Shaping a small helical binder for YbeY

A surface that mixes aromatic rings with acidic side chains poses a chemical problem. Rings can be covered by nonpolar groups, but a carboxylate shut away from water usually needs a polar partner. The target here, the endoribonuclease YbeY from a Chloroflexaceae bacterium, presents both across a site made of strands, helices and loops. All structures and binding effects described here come from computation rather than measurement.

The target sequence is: MVGVHVAPSVDSAVDLPLIQRTVALVLKYECVGEPIEVGVFVADDTALQQYNRLYRGIDAPTDVLSFVNDTDETPFQSLSRYRYLGDLALSYERVQAQATQYGHAVERELAYLVTHGMLHLLGYDHERDEAEANLMRSHEEAIMHLLGLSRLASDSDSFALSP

The starting binder, a 69-residue miniprotein, is: SSAAEERALARFLAFLDRKVAEGKITEGQKEALFKRFKRFLDHLVIMGQKPESVLRQGIERVEEIIAEQ

Predicted structure:
Amino acid sequence: MVGVHVAPSVDSAVDLPLIQRTVALVLKYECVGEPIEVGVFVADDTALQQYNRLYRGIDAPTDVLSFVNDTDETPFQSLSRYRYLGDLALSYERVQAQATQYGHAVERELAYLVTHGMLHLLGYDHERDEAEANLMRSHEEAIMHLLGLSRLASDSDSFALSP
Amino acid sequence: SSAAEERALARFLAFLDRKVAEGKITEGQKEALFKRFKRFLDHLVIMGQKPESVLRQGIERVEEIIAEQ
């Protein structure tokens, strides 16, 4: 179960089905067979800067933050069969800016940030050592390929789309 | 962290206490639901929603969960 919340300040049509499909595919690829609950909060740079300041002590914008649920869910399991994994917050302004900067579709960047945040919720870490970073990157690439959203060459280069 | 947020937290807790008294949820379930609501309140207020609106959403969600039992 994926709860998607879009801030009023986001005046663009956000591809909600893509977010839901991306989360489902990450869970499937990572062999998570149990019912999962995740919150996805689509906001702007101002909101993500507030998150970053309050929770990380960094007063700067960021593109995505993951809020891992590390509480014991045993009492909740008799009330809901879904395991609450945690939440993602992302800046749609950063999605749009990064898609332009990297020369690919907004949908590709949105799916990438959701994939990245989901892997963090599942315990992947890219800051500890190079082997862990490479593993996480390989999983990101595989998931993006399965979505049909593999990276594209710049607008001046030849490239191939993968379905 | 605002007075409106604190009022919403207190009202949600009172709602959960009533559900415990009615036998609809346990104390452990109340604690889990309160932690989740506190997290959702923080997120949605940062996104620009009013605490009163978030309270209504939280109550509706808990009532949906109970009804599905």

The binder meets the target mainly through its second helix. Binder R36 and R39 reach acidic groups, H43, L44, I46 and M47 cover a patch around target F41 and Y51, and Q29 and L33 lie against the target loop carrying L79. Every swap is in the binder, and each variant is compared with the baseline, the best design so far.

R36E yields a binder predicted to grip the target far less firmly than the baseline. The arginine forms salt bridges with target E37 and E73 and rests against F76 and Y84. The variant has no reliable docked position, but a glutamate here would plausibly be repelled by those same acids.

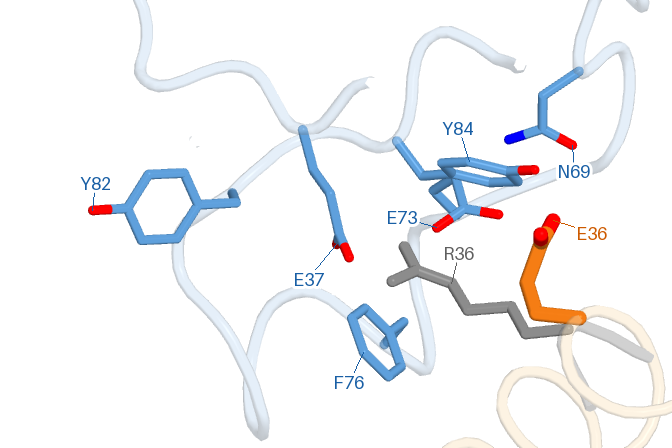
R36E overlaid on the earlier pose near target E37, E73, F76 and Y84, with the old side chain gray, the new one orange and target residues blue. In every panel, a dashed line is a polar contact in that particular model; the text counts only contacts that most of the models share.

Q29V+M47W is predicted to reduce affinity sharply. Binder Q29 hydrogen-bonds to target S78, while M47 fits against target H5, V6, A7 and F41. Valine cannot make that bond, and a rigid indole may not fit where flexible methionine does. With no dependable model of the complex, neither swap can be singled out.

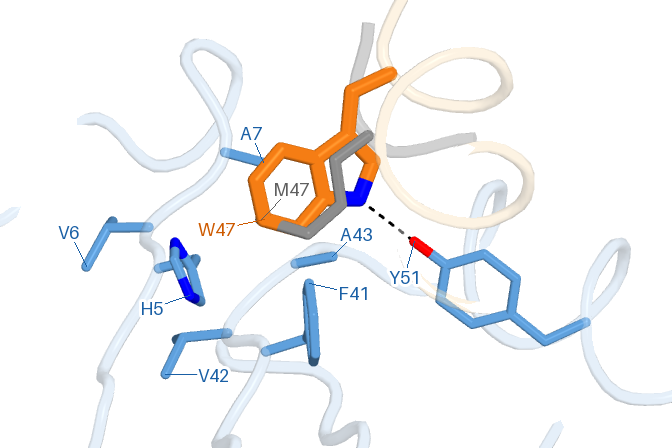
M47W beside target H5, V6, A7 and F41.

Against the baseline, R39S loses on predicted affinity. In the second helix, R39 pairs with target D87 and hydrogen-bonds to Y84 and the backbone of F67. The variant's placement is uncertain, though serine is probably too short to reach these partners.

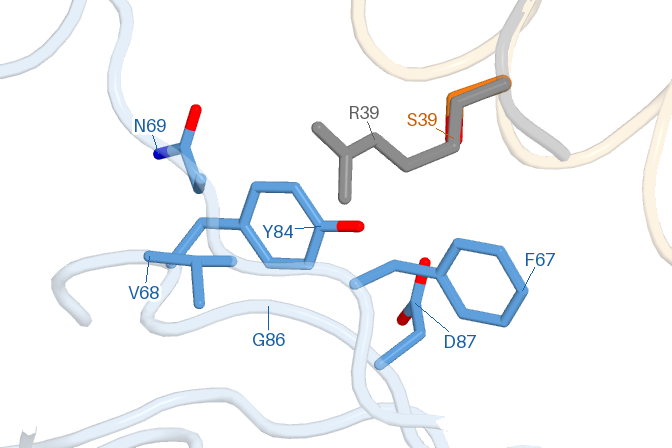
R39S near target F67, Y84 and D87.

R61I gives a weaker modelled grip. This third-helix position trades a contact with target M1 for one with F76, and binder R36 loses its salt bridge to target E73. The contacts do not clearly explain the decline, but they show that a new hydrophobic contact need not be a gain.

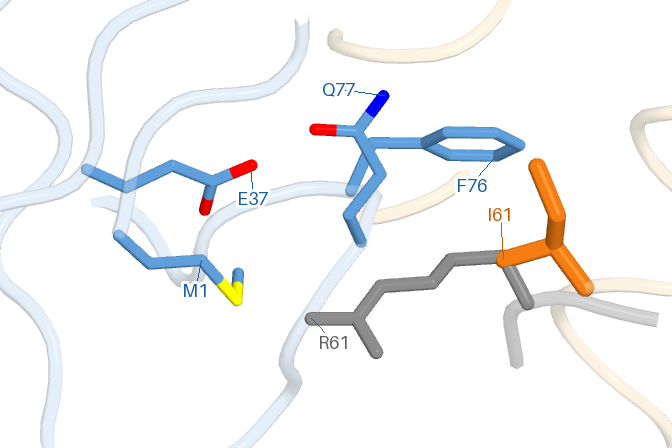
R61I with target M1, E37 and F76.

A32I+R36M is expected to lower affinity greatly, and no convincing complex emerges. Binder A32, in the second helix, has no steady target contact, so isoleucine adds bulk of uncertain use. Methionine keeps much of the length of R36 but cannot pair with target E37 or E73. Either swap could be responsible.

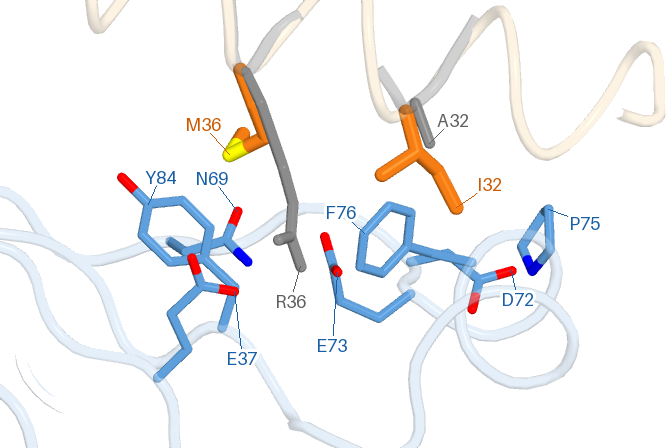
A32I+R36M overlaid on the earlier pose near target E37, E73, F76 and Y84.

The R11E variant roughly ties on computed affinity. Position 11 lies in the first helix, and neither side chain makes steady contact with the target. A few contacts shift elsewhere, but a charge reversal away from the interface seems to matter little, and it is not kept.

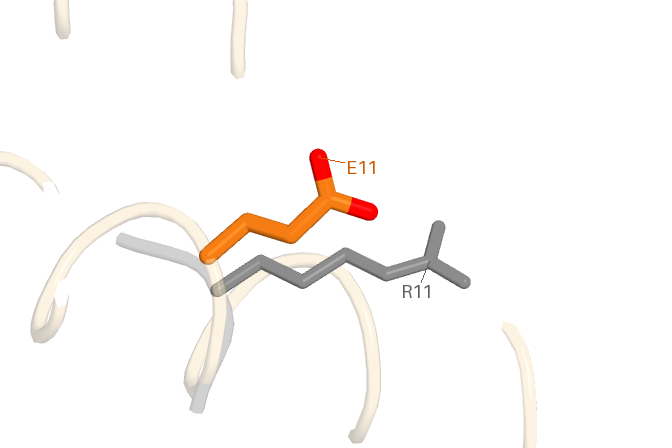
R11E, with no target residue close enough to draw.

Q29A is predicted to hold the target about as firmly as the baseline. Alanine, in the second helix, gives up the hydrogen bond to target S78 and only grazes P75, F76 and L79. That bond therefore appears dispensable, perhaps because water can replace it. The baseline stands.

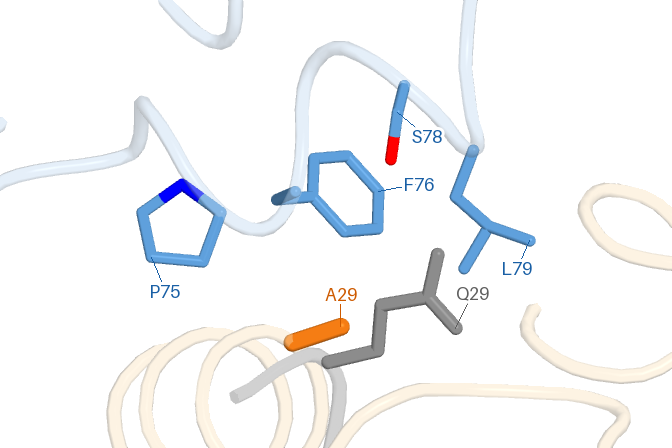
Q29A beside target P75, F76, S78 and L79.

R36M+R39N is predicted to weaken binding severely. Together the swaps remove the positive charges facing target E37, E73 and D87, and the binder can no longer be placed with confidence. Lost charge pairing is a reasonable suspect, although each swap's share is unknown.

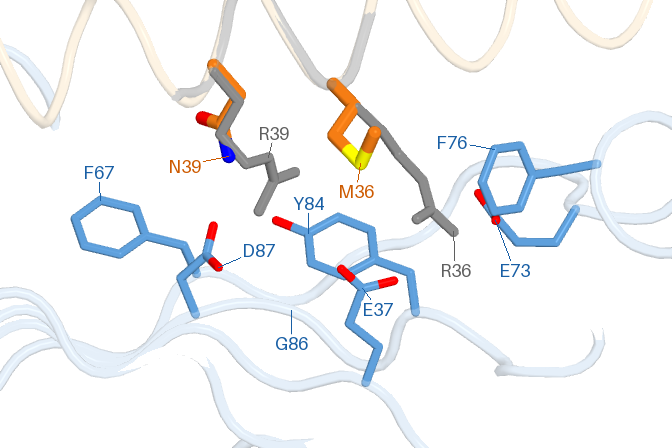
R36M+R39N overlaid on the earlier pose near target E37, F67, Y84 and D87.

Q29M+D42W wins on predicted affinity and becomes the baseline. Methionine lies against target P75 and L79, without the bond to S78. In the second helix, D42 only brushes target Y55, whereas tryptophan spreads over Y51, L54 and F67. Both add nonpolar contact, so this variant alone cannot assign the credit.

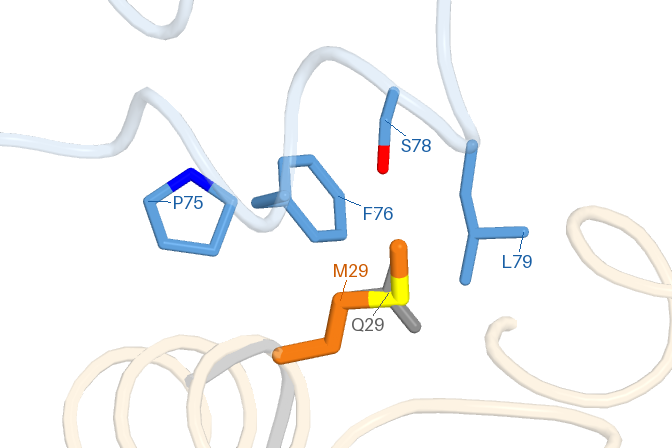
Q29M beside target P75, F76, S78 and L79.

W42D yields a far looser predicted grip. The restored aspartate hydrogen-bonds to target Y55 but leaves Y51, L54 and F67 without their indole cover. Because M29 is still present, this reversal isolates the tryptophan as a major contributor, most likely through burial of that hydrophobic patch. W42 stays.

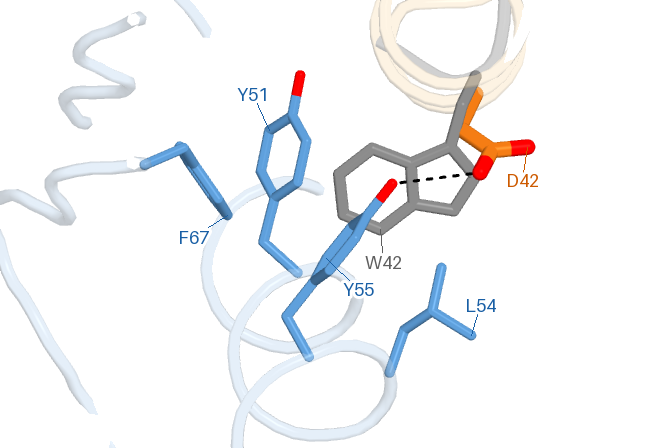
W42D among target Y51, L54, Y55 and F67.

H43F is predicted to enhance affinity and is carried forward. Histidine sits among target F41, Y51, F67 and D87, and its side chain hydrogen-bonds to Y51 and D87. Phenylalanine forfeits those bonds but keeps the same neighbours and the backbone hydrogen bond to Y51, while binder F40 and M47 gain contacts with target F41 and A43, respectively. In this largely aromatic pocket, a nonpolar ring seems worth more than the polar bonds.

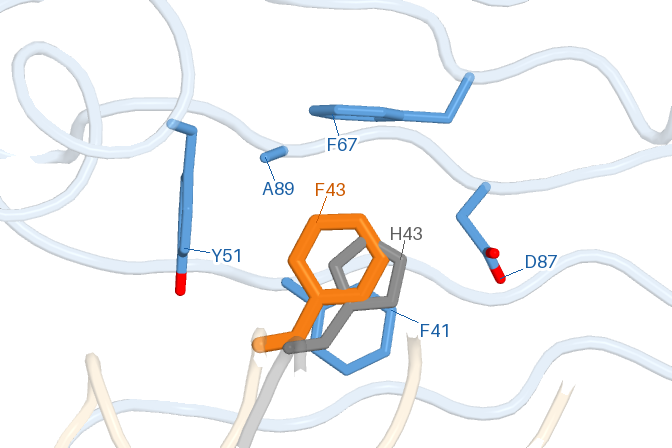
H43F among target F41, Y51, F67 and D87.

Against this new baseline, R36G comes out about level on computed affinity and is not adopted. Glycine loses the salt bridge to target E37 and the contact with Y84. The binder shifts, bringing its F40 against target F76 and its Q49 against P8. These contacts may compensate, so the arginine is not indispensable in this background.

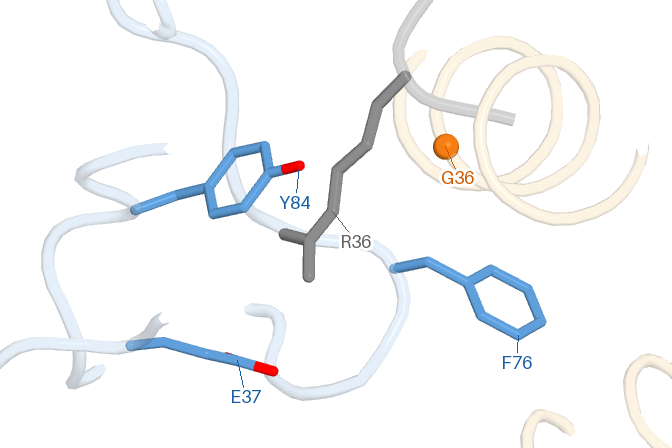
R36G near target E37, F76 and Y84.

R39N leaves the modelled grip about as firm, so the baseline is unchanged. Asparagine gives up the salt bridge and the bonds to the backbone of target F67 and V68, yet still hydrogen-bonds to Y84 and D87. Reaching those partners may be enough, though the comparison with serine is imperfect now that binder W42 and F43 are present.

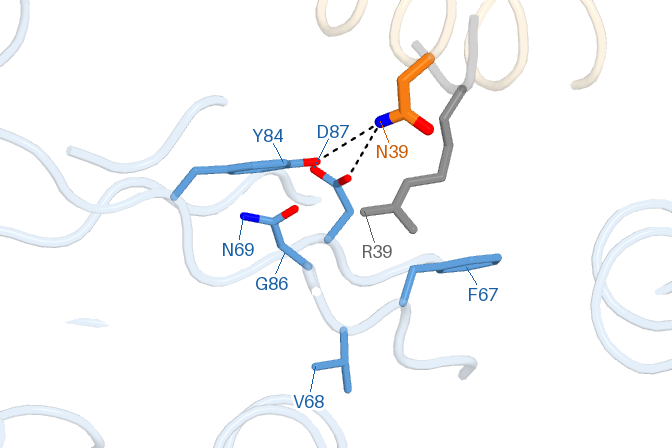
R39N near target F67, V68, Y84 and D87.

R36F is predicted to cut affinity steeply. The ring keeps the contact with target Y84 but loses the salt bridge to E37, and binder R39 and F40 lose contacts too. Since glycine is tolerated, the missing bridge cannot be the whole story. More likely, a sizeable side chain without positive charge suits this acidic spot poorly, which would also fit the glutamate and methionine variants.

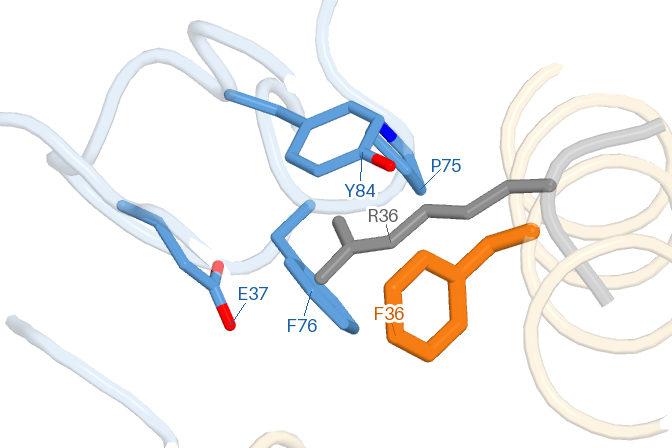
R36F near target E37, F76 and Y84.

M29L+F43Y loses on predicted affinity. Leucine touches target L79 but not P75 or F76, which methionine reaches. Tyrosine adds a hydrogen bond to target D87, but its ring no longer rests against Y51. The hydroxyl may pull the ring out of its favored position, although the two swaps cannot be separated.

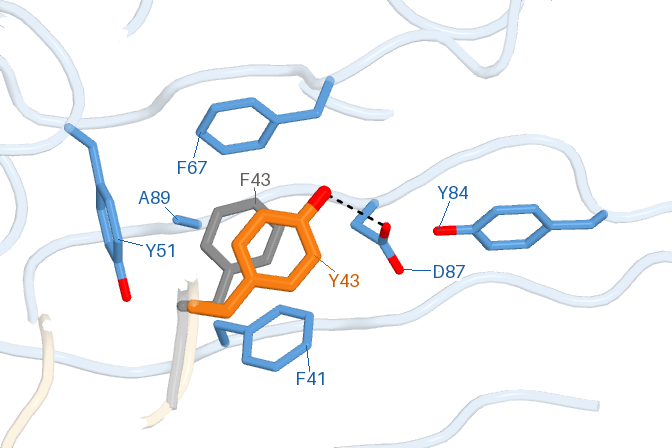
F43Y among target F41, Y51, F67 and D87.

R39K is expected to grip about as firmly as the baseline and is not kept. Lysine retains the salt bridge to target D87 and the hydrogen bond to Y84, without arginine's bonds to the target backbone. As with asparagine, those two partners appear to be the ones that count.

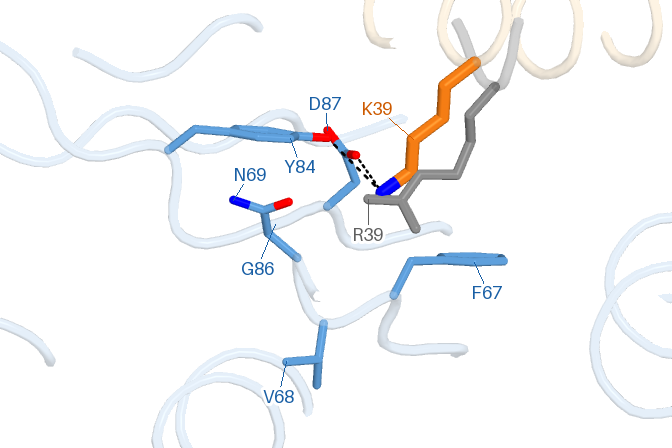
R39K near target F67, V68, Y84 and D87.

M29Q is predicted to improve affinity and becomes the baseline. The restored glutamine touches target L79, letting go of P75 and F76, while binder L33 and I65 gain contact with L79. Closer seating around that leucine may help, though the contacts offer no firm explanation. Methionine may simply have been a passenger beside W42, which shows the value of retesting swaps that arrive together.

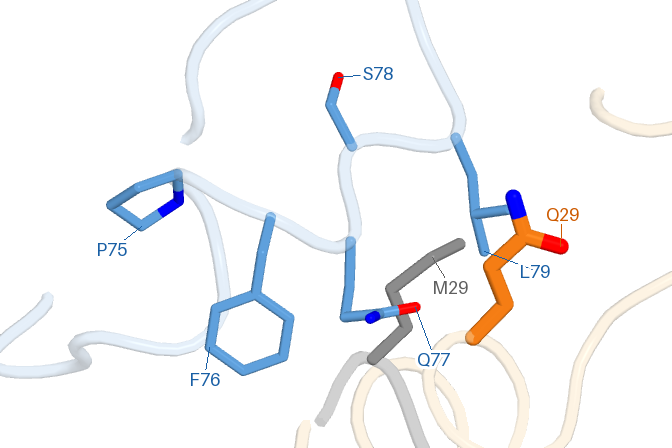
M29Q beside target P75, F76, S78 and L79.

R61D roughly ties on computed affinity, leaving the baseline in place. Arginine here only skims target E37, and aspartate makes no steady contact. The positive charge appears unnecessary at this edge, so its removal is unlikely to explain the earlier isoleucine result.

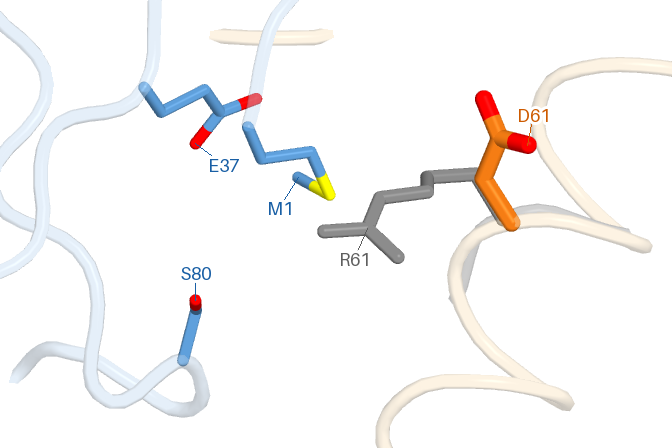
R61D near target M1, E37 and S80.

F43N+R61T gives a much weaker predicted grip, with no trustworthy binding position. Asparagine replaces the ring seated among target F41, Y51 and F67 with a small polar group, while threonine alters the edge of the interface. Ring loss is the likelier cause, but neither swap is tested alone.

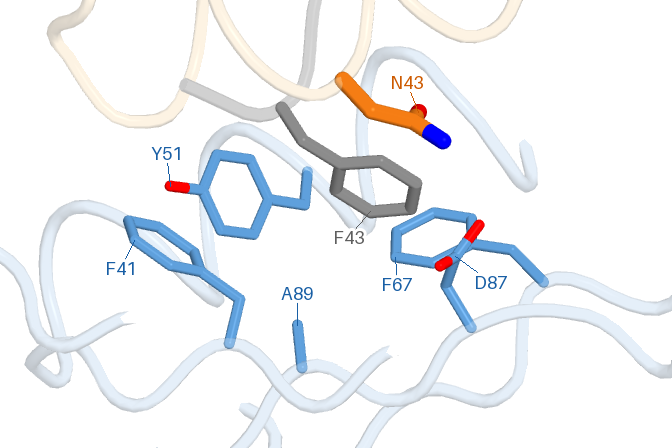
F43N among target F41, Y51, F67 and D87.

The best design overall is the starting binder with D42W+H43F, its position 29 having returned to glutamine. It is predicted to bind far better than the start, with a confidently modelled interface.

Its sequence is: SSAAEERALARFLAFLDRKVAEGKITEGQKEALFKRFKRFLWFLVIMGQKPESVLRQGIERVEEIIAEQ

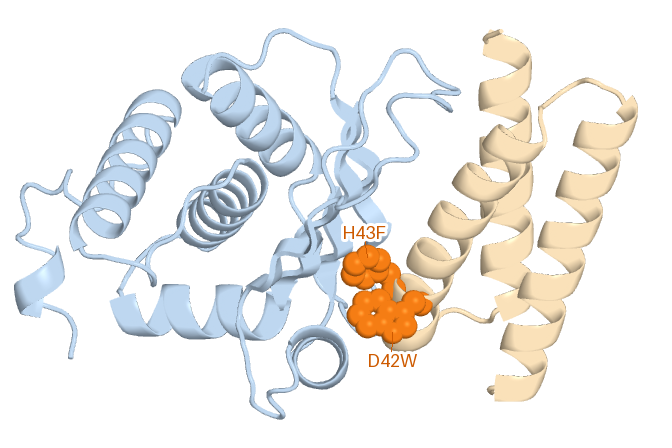
The final complex, with the target pale blue, the binder pale orange and the side chains that differ from the start as orange spheres.

The predictions favor a binder whose second helix covers the target's aromatic patch. Position 42 wants a broad hydrophobic side chain, here tryptophan, over target Y51, L54 and F67, and position 43 favors phenylalanine among target F41, Y51 and F67. Binder F40, L44, I46 and M47 extend this nonpolar face, though none is tested alone.

Beside that patch, binder position 39 favors a polar side chain that reaches target Y84 and D87, with arginine, lysine and asparagine comparable once the two rings are in place. Position 36 suits arginine facing target E37, although glycine is tolerated with a shifted pose. Glutamine is preferred to methionine at 29, where it joins binder L33 and I65 around target L79.

The predictions argue against acidic or bulky nonpolar side chains at binder position 36, serine at 39, aspartate at 42 and isoleucine at 61. Paired swaps also cast doubt, less directly, on tyrosine or asparagine at 43 and tryptophan at 47.